Binder design against the MKRN2 opposite strand protein-like from Chelicerata

Target sequence: MHGDPGILCFQHCKREAKIFCFKLPKTCRLCGGDLETSELRIPPFRVPYPFISAKNVPCCVVIKPTTGNFLCNYRNSSDLHIGVTSSEGDVYEFDKEGLLTGKNEDWVECLAVPVVAKYDNTWKEFWDYTLQVVSTQEKWDCSRYHEENHNCYTFVLTFLRTLQLKELKSSLQNKMRFCMDFIIPRTRGAAKYIALFRILQKDGVCVQC

Starting minibinder sequence: EYKIKDFDNPEDILEALRILFDLSDDDIEKLKNSDNFDEIIDLFFYGDSDDFKEAIEEILGIRLR

Computed backbone of the complex, before any changes:
Amino acid sequence: MHGDPGILCFQHCKREAKIFCFKLPKTCRLCGGDLETSELRIPPFRVPYPFISAKNVPCCVVIKPTTGNFLCNYRNSSDLHIGVTSSEGDVYEFDKEGLLTGKNEDWVECLAVPVVAKYDNTWKEFWDYTLQVVSTQEKWDCSRYHEENHNCYTFVLTFLRTLQLKELKSSLQNKMRFCMDFIIPRTRGAAKYIALFRILQKDGVCVQC
Amino acid sequence: EYKIKDFDNPEDILEALRILFDLSDDDIEKLKNSDNFDEIIDLFFYGDSDDFKEAIEEILGIRLR
Repeated sequence: MHGDPGILCFQHCKREAKIFCFKLPKTCRLCGGDLETSELRIPPFRVPYPFISAKNVPCCVVIKPTTGNFLCNYRNSSDLHIGVTSSEGDVYEFDKEGLLTGKNEDWVECLAVPVVAKYDNTWKEFWDYTLQVVSTQEKWDCSRYHEENHNCYTFVLTFLRTLQLKELKSSLQNKMRFCMDFIIPRTRGAAKYIALFRILQKDGVCVQC
Repeated sequence: EYKIKDFDNPEDILEALRILFDLSDDDIEKLKNSDNFDEIIDLFFYGDSDDFKEAIEEILGIRLR
């Protein structure tokens, strides 16, 4: 199981200089001062880890790289795969093998996009019912899969459109709109964490002003 | 003593901002209730200091030192 590598951020001798590390160093990268005996301007904060198990994010759109995982493998040009979680966190997805449900072992380190700010039991039942109705349509047969016009995005968009949420109508016009509004903001945020992680793997410390 | 803080509770980031910019309780409440709070957290970790200050100033309607 992958997990949060525990990136820390603190400030020592310079108000606007953030220092990132996996483990608090003995000496400050900027001034050389002893961190065990001096006061920090800002104590170490754990940088929020953006990846989560789909099982823990009910009623969401979920995102992962088509191959590998975000932390180790993701690049700007990487193909993405998406799905939808039920109210119990089970992932529904469409790929070359057809409509798949409950393969949550493949979604342990994913990004989540909540569609609704809060839910009640009636909304959860409607969400799950809509998932059942859409996922059982004949068009999600593996022989119908097409990477350009009948793929994982087609399934997720069909599901979201079937919910008939007025506030989502403009975002669901087409795949480009959907990606601009929901996918790219999440992957852009994750990319910042990934880039920082790779710098820290290489250098052990990163300073940003 | 250096306890590691966590943003599962956003009050920790708000306290760091209070210390950094000497903000009032009213200022903290405005930041806490801002629609842009996720952006504030992102800028705290990943933004340069000028962009971060401008975002805070815009939300609070004040000028930071």

All structures and outcomes here come from a structural model, so they are likely but unverified predictions.

1. What happens when the binder changes Y to M at position 46 and K to R at position 53? Y46, in helix 3, lies against target K192 and Y193, while K53, in helix 4, has no lasting contact. Predicted binding is far weaker than for the starting design, which remains the reference, the best design so far. The model cannot place the mutant reliably. Losing the ring may be responsible, but the two edits cannot be separated.

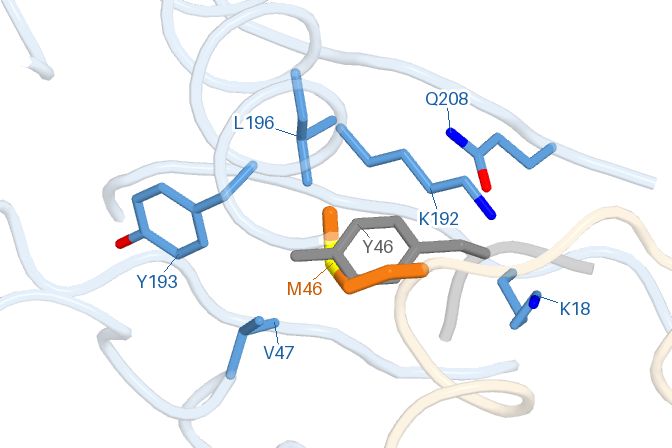
Y to M at position 46 near target V47, K192 and Y193, with the old side chain gray, the new one orange and target residues blue. Here and below, any dashes link polar atoms that lie close in one sampled model; the text goes by what most predictions agree on, which may be fewer bonds.

2. How does Y to F at position 46 fare alone, at the same contact with target K192 and Y193? The mutant is superior by the score and becomes the reference. F46 keeps both partners and adds target V47, and binder I19 now meets target I42, though binder F44 loses a backbone hydrogen bond to target K18. A ring without the hydroxyl probably suits this largely nonpolar patch better.

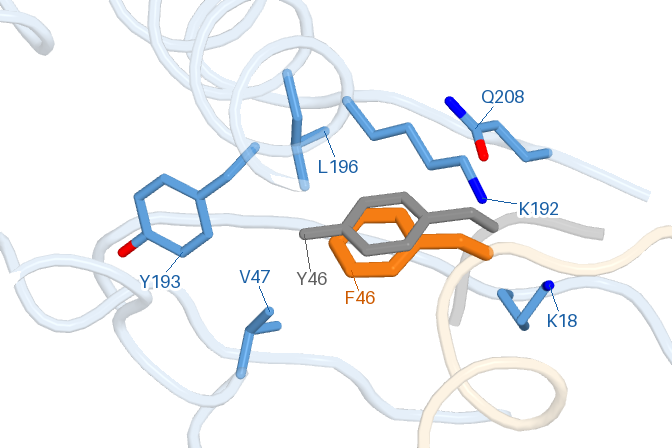
Y to F at position 46, with target V47, K192 and Y193.

3. Binder S49, in helix 4, touches and hydrogen-bonds to target E16. What follows from S to E at position 49? Predicted binding weakens sharply, and the edit is dropped. E49 forms a salt bridge with target R15, but the E16 contacts vanish, as do binder contacts with target I42. Repulsion between the two glutamates may outweigh the new bridge.

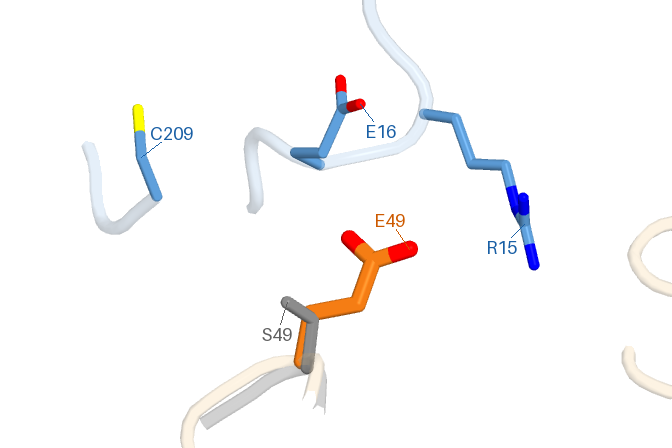
S to E at position 49, with target R15, E16 and C209.

4. Binder I13, in helix 1, only grazes target F45. What does I to N at position 13 do? By the score the mutant is inferior, so I13 stays. N13 grazes the same ring, but binder A16 loses target I42 and binder F44 loses target F45. Isoleucine may support the surrounding nonpolar surface better than a polar side chain can.

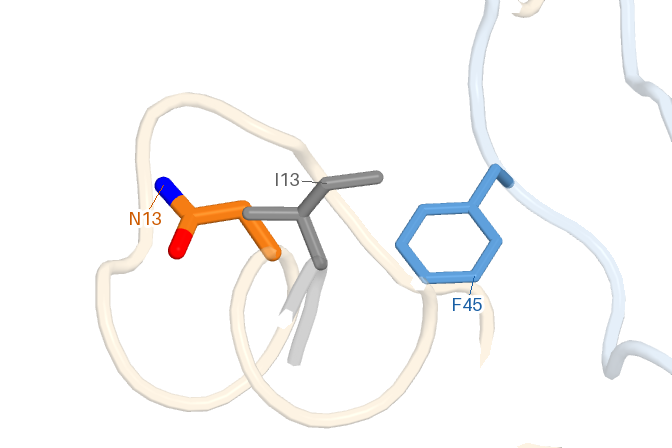
I to N at position 13, beside target F45.

5. What about S to L at position 49, where serine hydrogen-bonds to target E16? Predicted binding is about the same, and the reference stands. L49 rests against E16 without that bond, which suggests that an uncharged side chain can make up for it through surface contact.

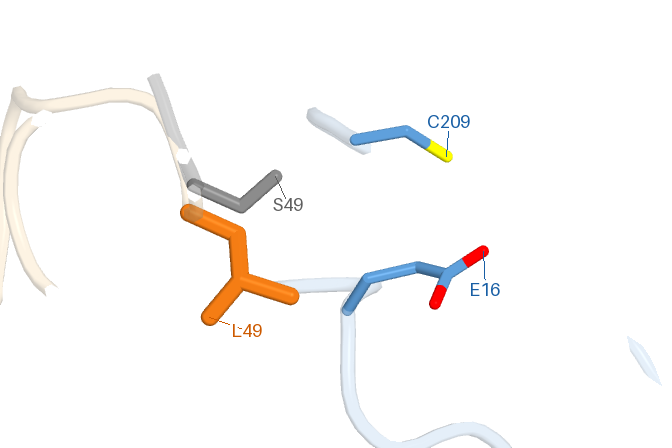
S to L at position 49, with target E16 and C209.

6. Binder K5, in a loop, lies against target P43 and F45, and its backbone hydrogen-bonds to those of target P44 and R46. How does K to Q at position 5 turn out? The mutant is far inferior by the score and is discarded. No dependable binding arrangement emerges. Glutamine may cover the two target rings less well than lysine's long hydrocarbon stem.

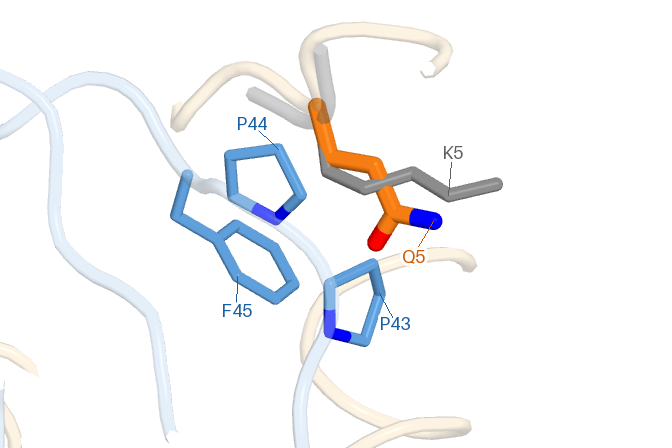
K to Q at position 5, with target P43, P44 and F45.

7. Binder F45, in helix 3, touches target C9, F45, R46, V47 and P48, and its backbone hydrogen-bonds to target K18. What comes of F to M at position 45? Predicted binding is much weaker, so phenylalanine stays. The mutant's position on the target becomes uncertain. Methionine is also nonpolar, but a flexible chain probably cannot fill this site as a broad ring does.

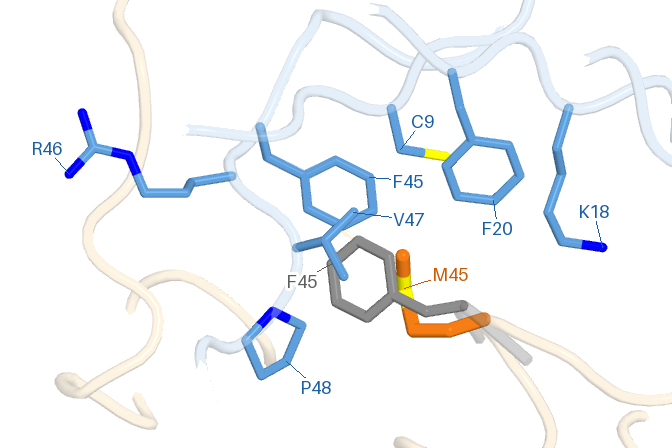
F to M at position 45, among target C9, F45, R46, V47 and P48.

8. What is the effect of D to P at position 12, where the binder's helix 1 meets target F45? The score marks this mutant as far inferior, and it is set aside. The model finds no convincing complex. Proline lacks a backbone hydrogen-bond donor and may distort the helix where it faces the target.

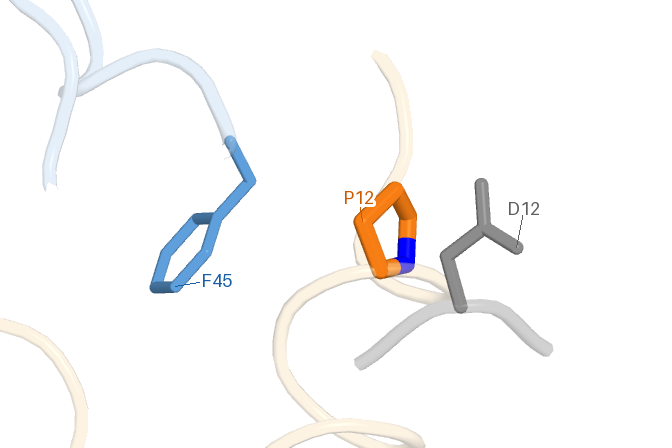
D to P at position 12, beside target F45.

9. What if F to L at position 44 accompanies S to E at position 49? Binder F44, in helix 3, touches target F45, and binder S49 bonds to target E16. Predicted binding falls steeply, and neither edit is kept. The mutant has no reliable placement. Since E49 is very damaging alone, this says little about L44.

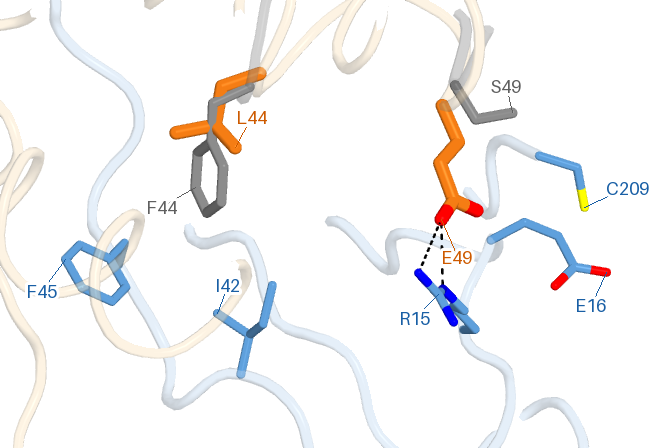
F to L at position 44 and S to E at position 49, with target R15, E16, I42 and F45.

10. Binder I4, in the opening loop, contacts target L8. How does I to L at position 4 compare? It is inferior by the score, leaving the reference unchanged. L4 still touches L8, so the contacts do not explain the loss. Isoleucine's branching may better suit an extended backbone.

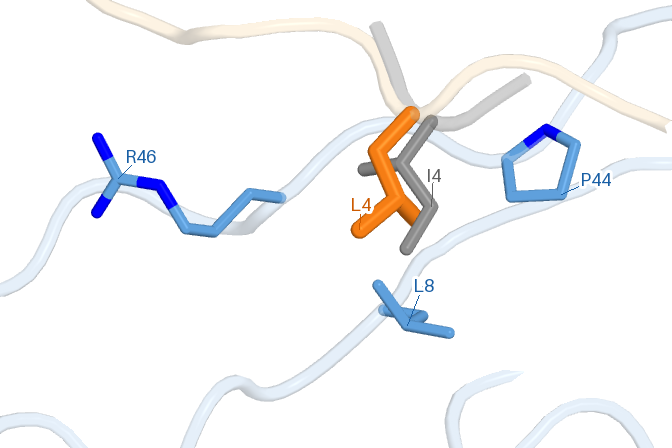
I to L at position 4, with target L8, P44 and R46.

11. In the same loop, binder F7 rests on target P48. What results from F to P at position 7? Predicted binding is far stronger, and this mutant is the new reference. P7 touches target R46 as well as P48, and binder I4 gains target P44, though binder F45 loses R46. Proline may stiffen the loop in a shape that follows the target.

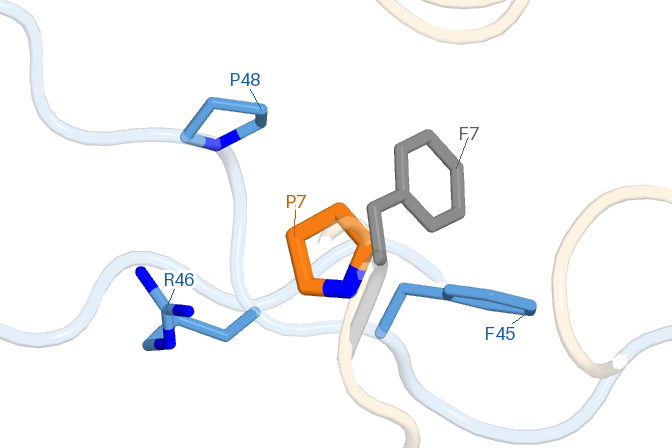
F to P at position 7, with target F45, R46 and P48.

12. Binder L20, in helix 1, touches target I42 and makes a backbone hydrogen bond to target R15. Where does L to Q at position 20 lead? The mutant is inferior by the score and is not kept. Q20 only brushes target Q11, R15, E16 and I42, and binder I19 also loses I42. A polar amide is probably a poor partner for that isoleucine.

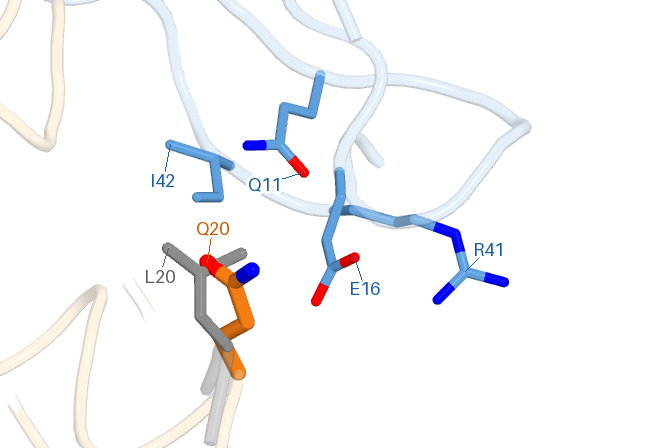
L to Q at position 20, with target Q11, E16, R41 and I42.

13. How do D to S at position 48 and S to F at position 49 perform together? Binder D48, in a loop, skims target C209, while binder S49 bonds to target E16 and the C209 backbone. Predicted binding strengthens, and both edits enter the reference. S48 still skims C209. F49 keeps the backbone bond and lies across target R15 and E16. Binder L20 and F21 also settle against R15, although binder K53 brings a like charge near it. Wider coverage of R15 or removal of an acid may help, but neither edit is tested alone.

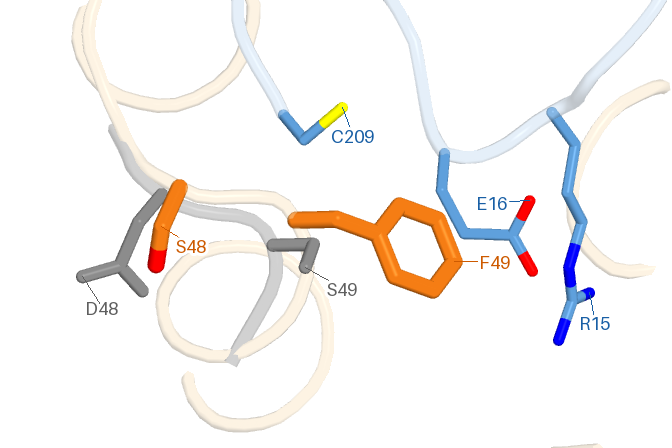
D to S at position 48 and S to F at position 49, with target R15, E16 and C209.

14. What does K to D at position 5 do, where lysine covers target P43 and F45 and pairs with the target backbone? By the score it is far inferior, and K5 stays. The binder shifts, D5 holds no lasting contact, and binder P7 loses target R46 and P48. A short, charged side chain seems ill suited to covering the nonpolar rings.

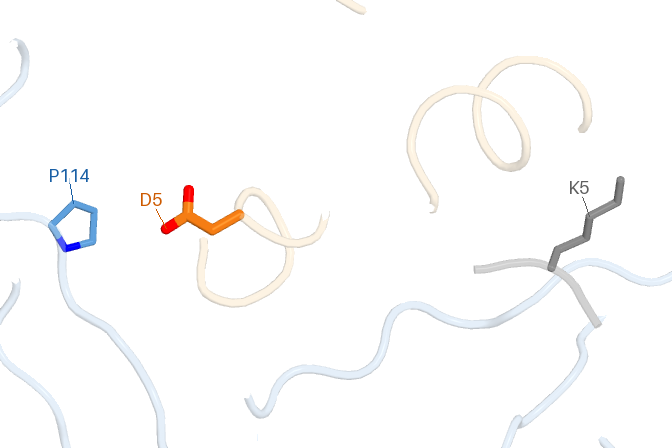
K to D at position 5, with the old binder laid onto the new pose and target P114 drawn.

15. Binder Y2, in the opening loop, touches target L24, L40 and P44 and hydrogen-bonds to the backbone of target S38. What happens with Y to F at position 2? Predicted binding is essentially unchanged, and the reference keeps tyrosine. F2 retains the nonpolar contacts without the hydrogen bond, so the ring appears to matter more than the hydroxyl.

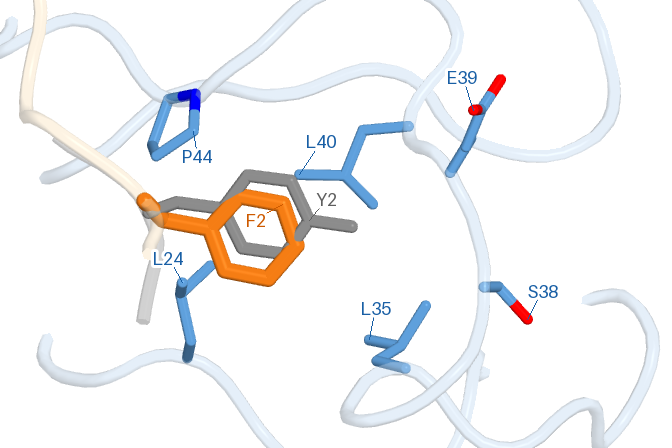
Y to F at position 2, with target L24, S38, L40 and P44.

16. Binder D42, in helix 3, forms a salt bridge with target K192. How does D to E at position 42 rank? The two are about level by the score, so D42 remains. E42 makes the same bridge, probably because the flexible lysine can reach either acid.

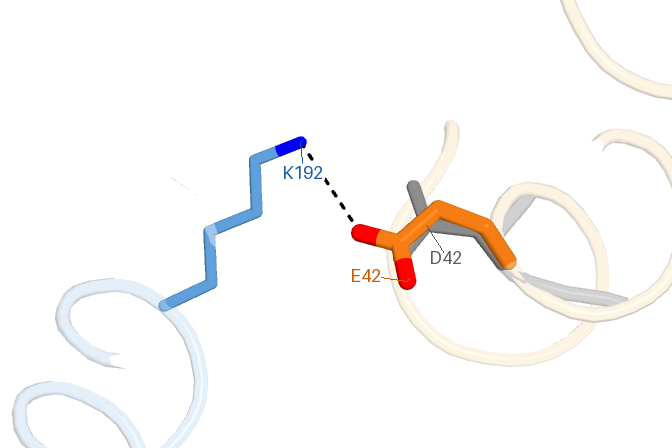
D to E at position 42, beside target K192.

17. What follows from K to L at position 5, at the contact with target P43 and F45? Predicted binding holds roughly steady, and the edit is not adopted. L5 preserves both contacts and the backbone bonds to target P44 and R46. Given the results for glutamine and aspartate, the site seems to need hydrocarbon surface more than positive charge.

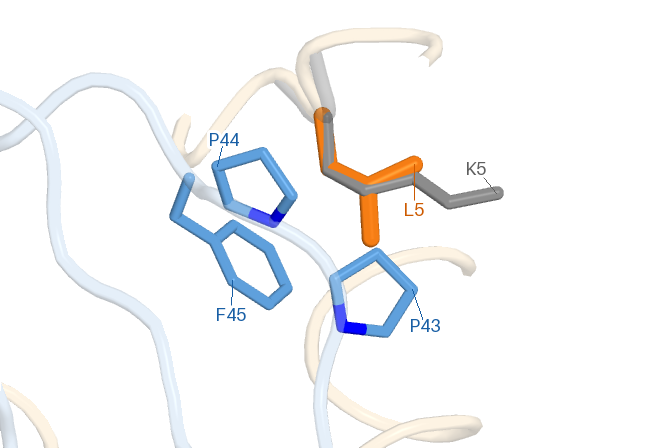
K to L at position 5, with target P43, P44 and F45.

18. Binder F21, in helix 1, lies against target R15. What is the result of F to H at position 21? The mutant is inferior by the score, so F21 is retained. H21 makes only glancing contact with R15. The smaller, more polar ring likely offers the arginine a poorer surface.

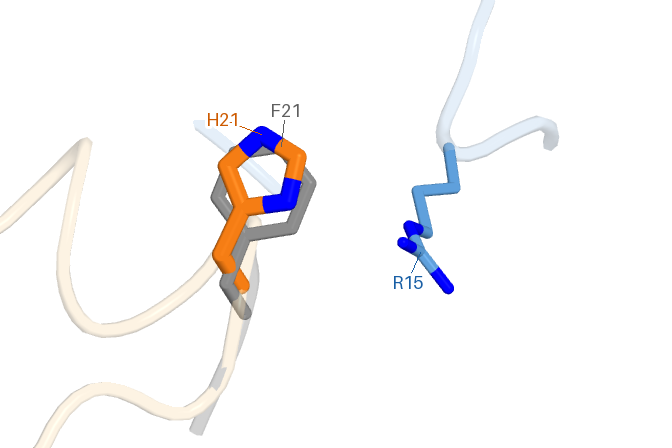
F to H at position 21, beside target R15.

The best design overall is mutant 13, with far stronger predicted binding than the start. It carries Y to F at position 46, F to P at position 7, D to S at position 48 and S to F at position 49.

Final sequence: EYKIKDPDNPEDILEALRILFDLSDDDIEKLKNSDNFDEIIDLFFFGSFDDFKEAIEEILGIRLR

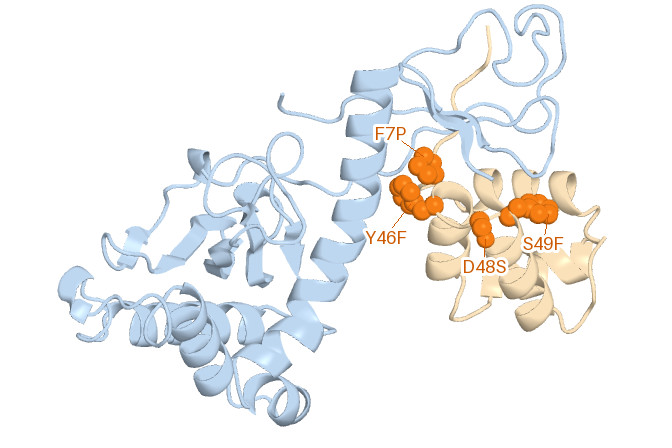
The whole final complex, with the target pale blue, the binder pale orange and side chains that differ from the start as orange spheres.

The predictions favor a binder that covers the target's loop from I42 to P48 with nonpolar surface. In the binder's opening loop, that means an aromatic ring at position 2, isoleucine at 4, lysine or leucine at 5 with its backbone paired to the target, and proline at 7. In helix 1, they favor I13 near target F45, L20 against target I42 and F21 against target R15. In helix 3, they favor phenylalanine at both 45 and 46, and either acid at 42 facing target K192. Phenylalanine at 49, together with serine at 48, suits the region around target R15 and E16.

The predictions disfavor glutamate at binder position 49, proline at 12, methionine at 45 and leucine at 4, along with glutamine or aspartate at 5 and more polar replacements at 13, 20 and 21.